Scientist: Which surface does this binder cover? The target is FlgN, a flagellar export chaperone from Bacterioplanoides.

Target sequence: MPDISTTFAQLLISELQVTQSLHQLLEQELAAFRNRELKPLADLQQQKSQLLSTLQSQSRQRLDWMTQEQLPHSRDCLLRPEFADQNEIKTLWQQLADSYSANQHLSEVLSEMVLKARKSTIDQLNILRGKQNDPQLYSATGKARGLNRGSGYTTA

Starting binder, our first parent: SEEERAKEIVKMAIYLAREPVPKIKNPAIAREQARRVKELQEALDRGEDVGILVDMAYDLLKALEAIQKAQ

Predicted complex (target, then binder):
Amino acid sequence: MPDISTTFAQLLISELQVTQSLHQLLEQELAAFRNRELKPLADLQQQKSQLLSTLQSQSRQRLDWMTQEQLPHSRDCLLRPEFADQNEIKTLWQQLADSYSANQHLSEVLSEMVLKARKSTIDQLNILRGKQNDPQLYSATGKARGLNRGSGYTTA
Amino acid sequence: SEEERAKEIVKMAIYLAREPVPKIKNPAIAREQARRVKELQEALDRGEDVGILVDMAYDLLKALEAIQKAQ
């Protein structure tokens, strides 16, 4: 059976790999926003949802295991005697903490950009809605778009 | 074309509406927003009338704006 240190290291490595994949994906999403490239955003959003689900599962697995082994869910878990000589565990813990912090920062930057883009997109949609309802119909050929309620009729 | 540009704006709206759904505190509201995002995506995919898509996208983003103001 693997000892407590081996199991903890495996859990930390697995979770760290997911956080690093998420970080890379957040950078790609931010870059796609800055370059106004809509095509990659949908694919990135789907991948992000999958990685967030995986990360939640990995984090739960680690926390449940730590509870089972009577380890506090804080840095104090590193005070356990089996870890005293184990620089690997301490390094992995710090790397995981740093990765979460970096991802939180990128997520905050992305959220601000999303908020600004939403305001702009609402404005653009409102302009398009106004054009659809433009009453410049003094000519004999003018046709109002008459269907906002989903009746199924086409406009021409 | 103007139709293609409008569809690109709708695609952006879908992305913008989906991104904050996991952060919505009320689970019933989150599920309803996710359903509405899926509904708009499906309408876009089946080639629904552009004017209908624009109305759906506008309503969806305004609803999201109101949800975030309330929390």

Colleague: A helical face of FlgN. The binder's first helix lies across the target's Leu38, Gln45 and Val114, and its third follows the stretch from Arg118 to Arg129. All the structures and binding outcomes here are predicted, not measured.

Scientist: How does swapping the binder's Glu19 to Pro affect binding?

Colleague: It is predicted to bind more tightly than the parent. Glu19, in the loop after the first helix, rests against the target's Val114, whereas proline has no lasting contact. However, the binder's Val21 now meets the target's Gln45 and Val114, and its Gly51 backbone hydrogen-bonds to Gln132, though a few other contacts go. Proline may stiffen the loop in a useful shape. This design becomes the parent.

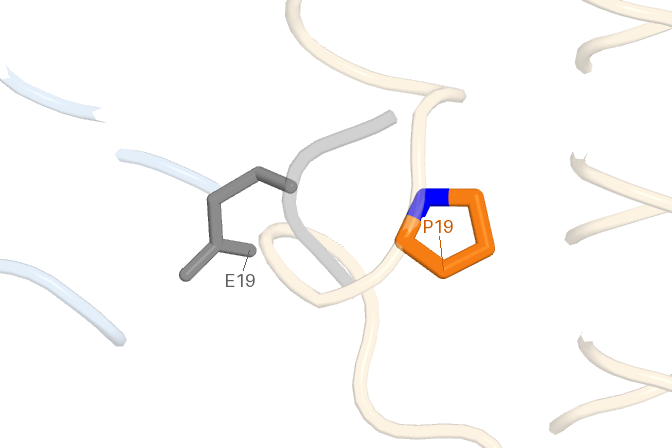
Glu19 to Pro, with the old binder overlaid on the new pose, the old side chain gray and the new orange; target residues, blue in close-ups, are too distant to appear. Throughout, dashed lines are the polar contacts of just the one model drawn; only those that persist from model to model count as bonds in the text.

Scientist: Is the binder improved by Ala57 to Phe, in the third helix?

Colleague: It appears not; predicted binding is far worse. Alanine sits against the target's Leu125, and phenylalanine yields no reliable pose. There is probably no room for a ring.

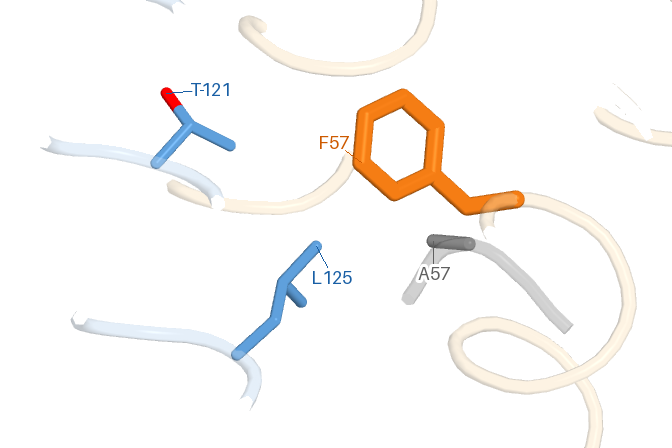
Ala57 to Phe, with the target's Thr121 and Leu125.

Scientist: Does Leu61 to Lys, a turn further along, strengthen or weaken the complex?

Colleague: It weakens the modelled complex. Leucine touches the target's Arg118, Thr121 and Ile122, while lysine keeps only Ile122. A positive charge likely suits this spot beside arginine poorly.

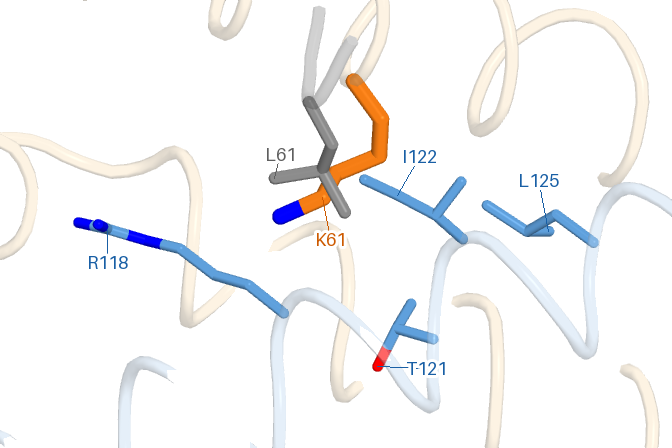
Leu61 to Lys, with the target's Arg118, Thr121, Ile122 and Leu125.

Scientist: Can I order Ala57 to Trp without worrying about losing binding?

Colleague: No, binding is expected to drop sharply. Alanine's fit against the target's Leu125 gives way to an uncertain pose. Tryptophan is bigger even than phenylalanine, which again suggests crowding.

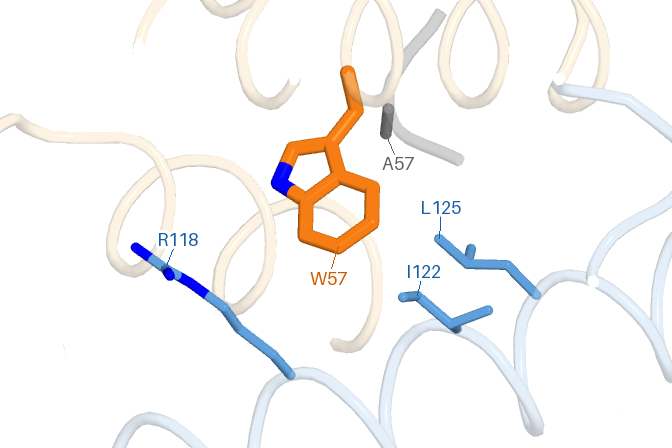
Ala57 to Trp, with the target's Arg118, Ile122 and Leu125.

Scientist: How does Leu64 to Trp, late in the third helix, compare with the parent?

Colleague: It binds more weakly in the prediction. Both side chains lie against the target's Arg118, but the binder's Val21 loses Gln45 and Val114, and its Lys23 loses a hydrogen bond to Ser111. The bulky ring may unsettle the loop indirectly.

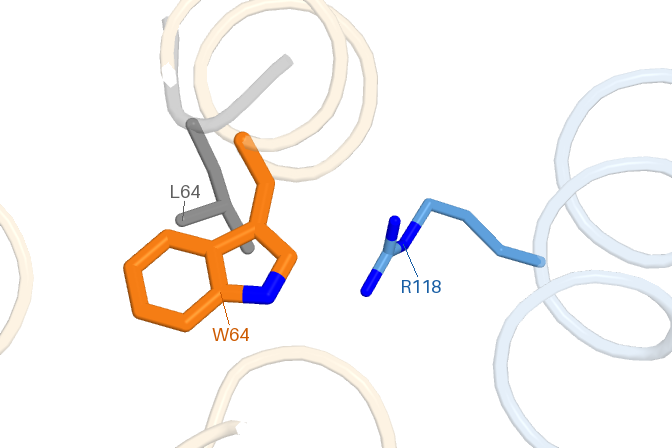
Leu64 to Trp, with the target's Arg118.

Scientist: Does Ala13 to Leu, in the first helix, improve the binder?

Colleague: Apparently not; computed binding falls steeply. Alanine only grazes the target's Thr121 and Leu125. Leucine presses on Thr121, but the binder shifts, breaking the salt bridge from its Glu2 to the target's Lys131 and parting its Tyr58 from Ile122. The added bulk seems to act as a wedge.

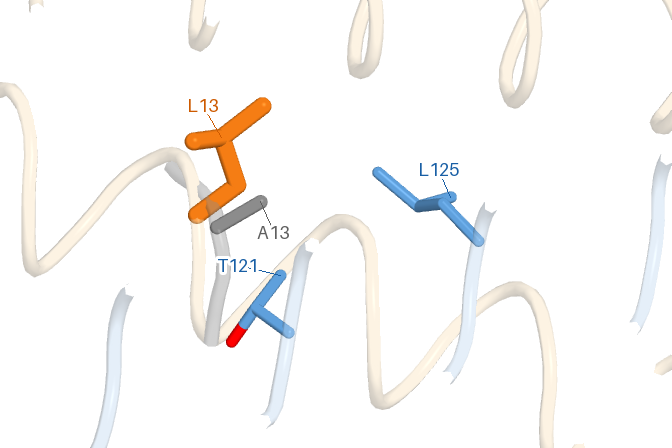
Ala13 to Leu, with the target's Thr121 and Leu125.

Scientist: Is the complex stronger or weaker with Pro20 to His, in the loop?

Colleague: Weaker, as modelled. Proline brushes the target's Gln45 and Ser49, while histidine brushes Arg118 instead, and the binder's Val21 and Lys23 lose contacts. Proline's rigid ring probably helps position those neighbors.

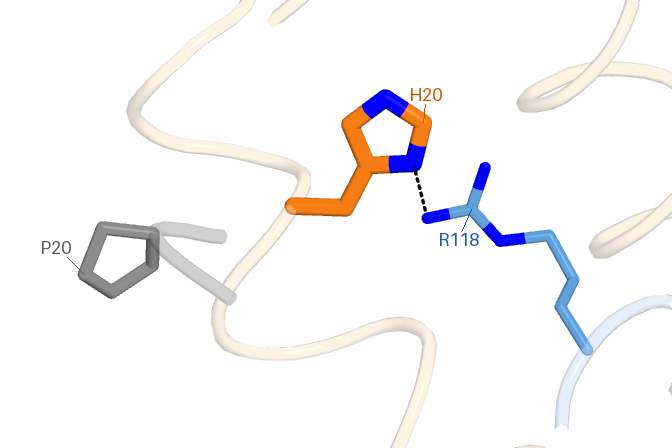
Pro20 to His, with the target's Arg118 and the old binder overlaid on the new pose.

Scientist: Could I safely order Val54 to Ile, early in the third helix?

Colleague: Yes, predicted binding holds steady. Valine touches the target's Leu125, Leu128, Arg129 and Gln132. Isoleucine, similarly branched and nonpolar, keeps Leu128 and Arg129, and the binder's Asp55 gains a salt bridge to Arg149. The changes may balance out, and the parent stays.

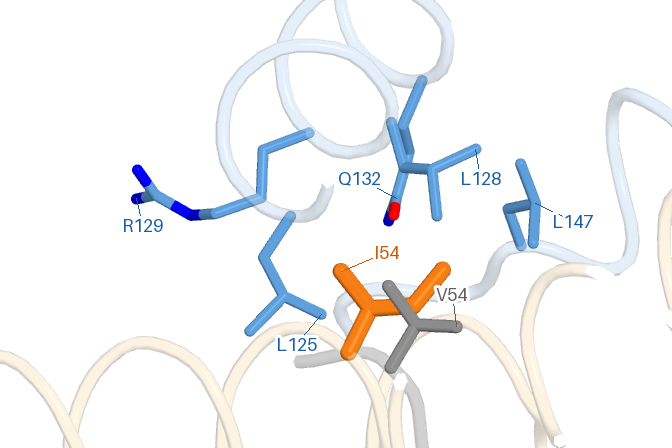
Val54 to Ile, with the target's Leu125, Leu128, Arg129, Gln132 and Leu147.

Scientist: Describe how Lys62 to Ser, in the same helix, binds.

Colleague: About as the parent is predicted to, so it isn't carried forward. Lysine leans on the target's Ile122, which serine scarcely reaches. That contact seems dispensable, perhaps because the binder's Tyr58 and Leu61 also cover Ile122.

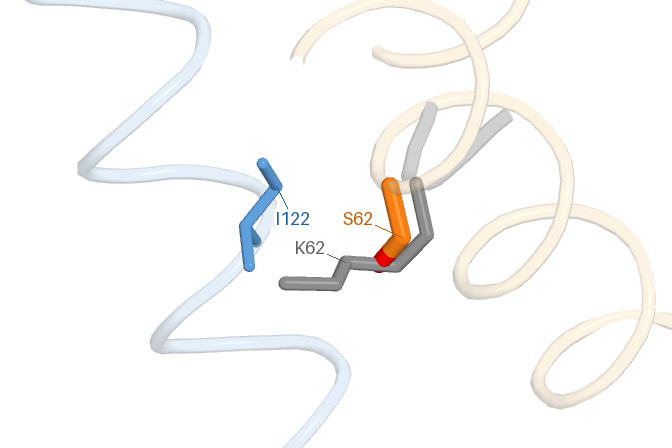
Lys62 to Ser, with the target's Ile122.

Scientist: Is Ala57 to Ser an improvement?

Colleague: It appears not; predicted binding hardly changes, and we keep alanine. Serine sits against the target's Leu125 just as alanine does, suggesting that a little polarity is acceptable if the side chain stays small.

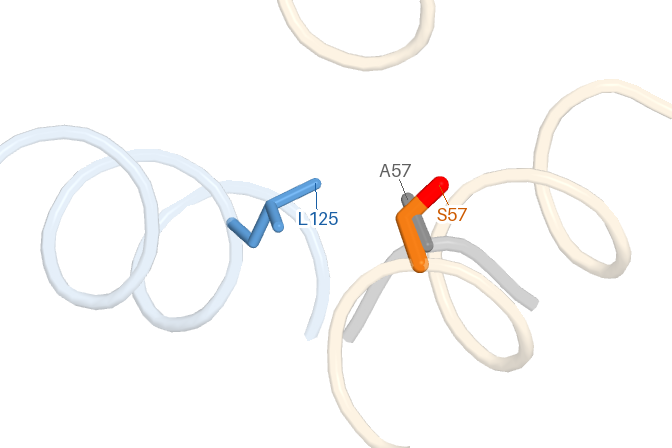
Ala57 to Ser, with the target's Leu125.

Scientist: Does Leu64 to Pro strengthen or weaken binding?

Colleague: The prediction is that it weakens it. Proline retains little of leucine's contact with the target's Arg118. The binder's Gln68 also loses its hydrogen bond to that arginine, although Leu61's backbone gains one. Lacking a backbone NH, proline may distort this end of the helix.

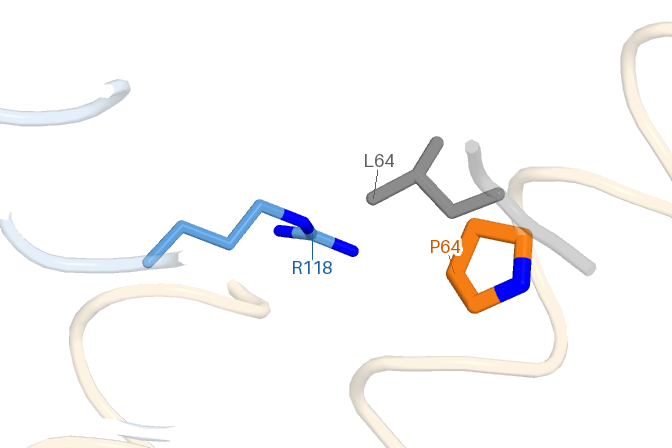
Leu64 to Pro, with the target's Arg118.

Scientist: Can I order Met12 to Gln, in the first helix, without risking binding?

Colleague: No, binding is expected to drop. Methionine lies against the target's Leu38, and glutamine gives that up for a hydrogen bond to Thr121. The polar contact apparently doesn't repay the loss of nonpolar packing.

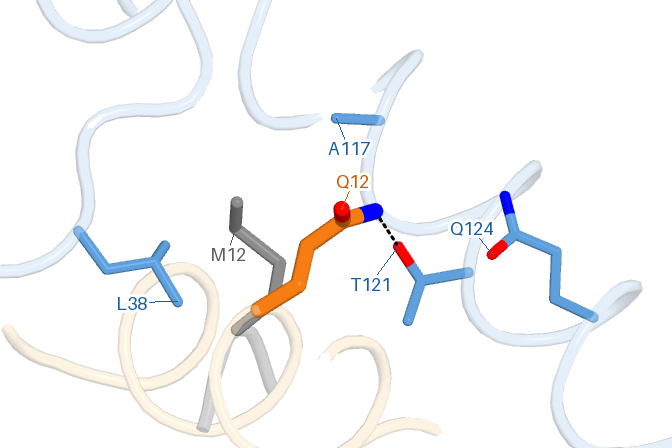
Met12 to Gln, with the target's Leu38, Ala117, Thr121 and Gln124.

Scientist: How does Val54 to His compare with the parent?

Colleague: Computed binding is much the same, so valine stays. Histidine keeps valine's contacts with the target's Leu125 and Leu128, lets go of Arg129 and hydrogen-bonds to Gln132. With both nonpolar and polar partners nearby, this position seems accommodating.

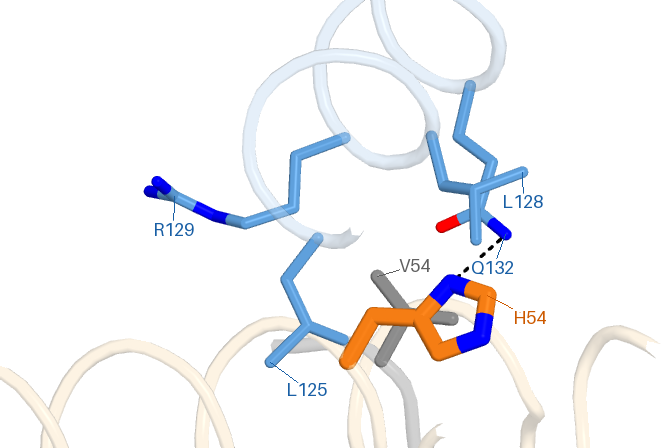
Val54 to His, with the target's Leu125, Leu128, Arg129 and Gln132.

Scientist: Is the binder any better with Ala57 to Lys?

Colleague: It appears not; predicted binding is much worse, with no trustworthy pose. A long, charged side chain presumably cannot fit where alanine meets the target's Leu125. Only the small replacement has been tolerated here.

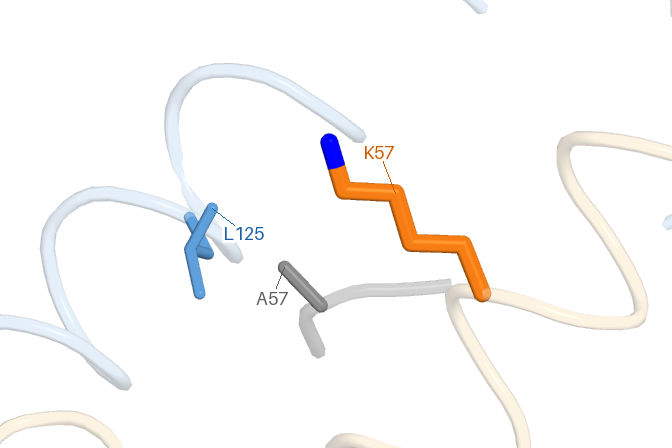
Ala57 to Lys, with the target's Leu125 and the variant overlaid on the parent's pose.

Scientist: Does Leu64 to Phe make the complex stronger or weaker?

Colleague: Weaker, by prediction. Phenylalanine rests on the target's Arg118 as leucine does, and the binder's Leu16 even gains Thr121, so the contacts don't explain the loss. Leucine may simply fit this helix better than any of the replacements.

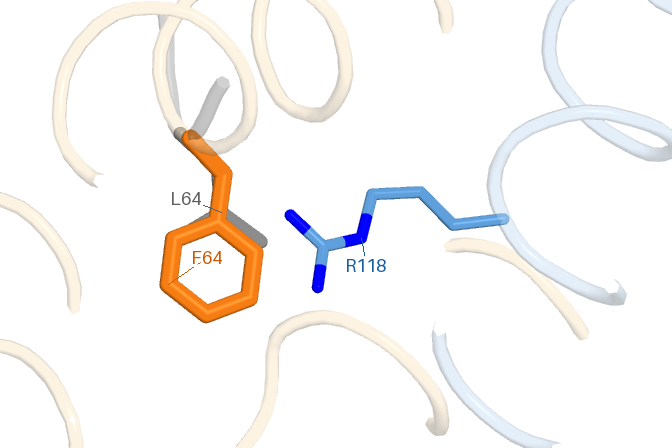
Leu64 to Phe, with the target's Arg118.

Scientist: Can I order Ala13 to Gln and expect to keep binding?

Colleague: No, a large drop is predicted. Alanine skims the target's Thr121 and Leu125, glutamine skims only Thr121, and the binder moves, costing its Val21 and Lys23 contacts. Nonpolar leucine also shifts the pose, so size is the likelier problem than polarity.

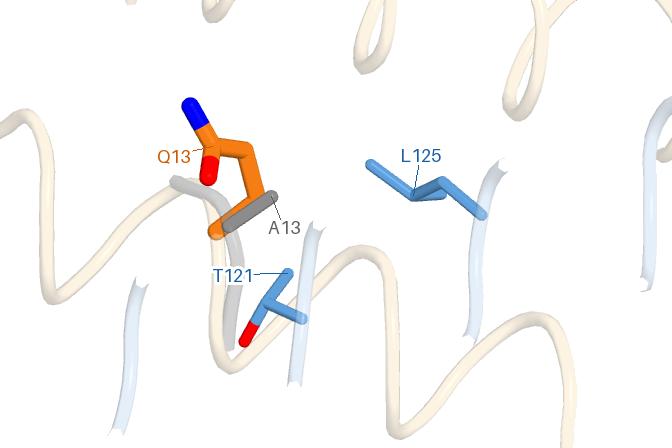
Ala13 to Gln, with the target's Thr121 and Leu125.

Scientist: Describe how Val21 to Thr, in the loop, binds compared with the parent.

Colleague: It is predicted to bind more tightly, and we keep it. Valine touches the target's Gln45 and Val114. Threonine, similar in shape, still meets Val114 but hydrogen-bonds to Gln45, as the backbones of the binder's Tyr15 and Arg18 now do too. Its hydroxyl seems to suit this partly polar site, even though the binder's Lys23 loses its bond to Ser111.

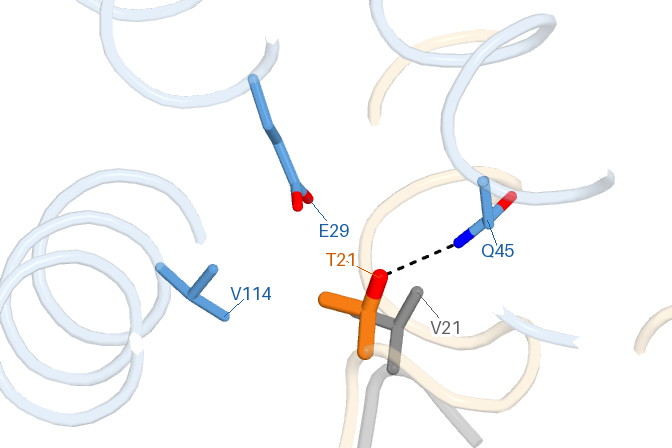
Val21 to Thr, with the target's Glu29, Gln45 and Val114.

Scientist: Which design comes out best overall?

Colleague: The one combining Glu19 to Pro with Val21 to Thr. Its modelled interface is confident, and it is predicted to bind far better than the starting binder.

Final sequence: SEEERAKEIVKMAIYLARPPTPKIKNPAIAREQARRVKELQEALDRGEDVGILVDMAYDLLKALEAIQKAQ

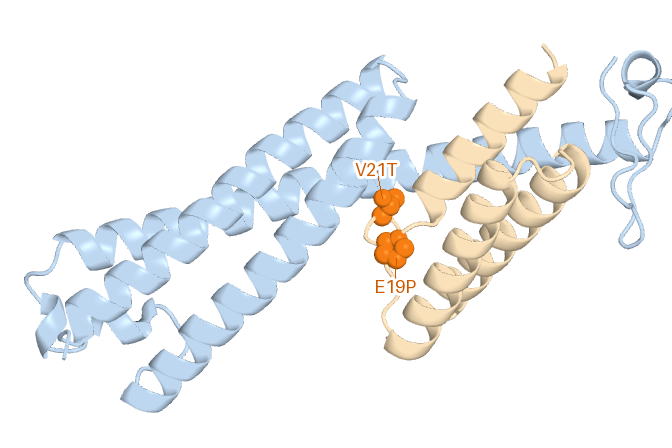
The final complex, with the target pale blue, the binder pale orange and the changed side chains as orange spheres.

Scientist: So what does this target want from a binder?

Colleague: The predictions favor nonpolar packing along its helices, edged with polar contacts. The binder's Met12 covers the target's Leu38, and its Leu61 and Leu64 meet Arg118. Its Ile9, Tyr15, Leu16 and Tyr58 also pack extensively, with salt bridges from Glu2 to the target's Lys131 and from Asp55 to Arg129, though none of those positions is tested by a swap. In the loop, the predictions favor prolines at 19 and 20, then threonine at 21 to bond with the target's Gln45.

Binder positions 13 and 57, near the target's Leu125, should stay small: alanine at both, or serine at 57. Positions 54 and 62 look more forgiving. The predictions argue against larger side chains at 13 and 57, glutamine at 12, histidine at 20, lysine at 61, and aromatic rings or proline at 64.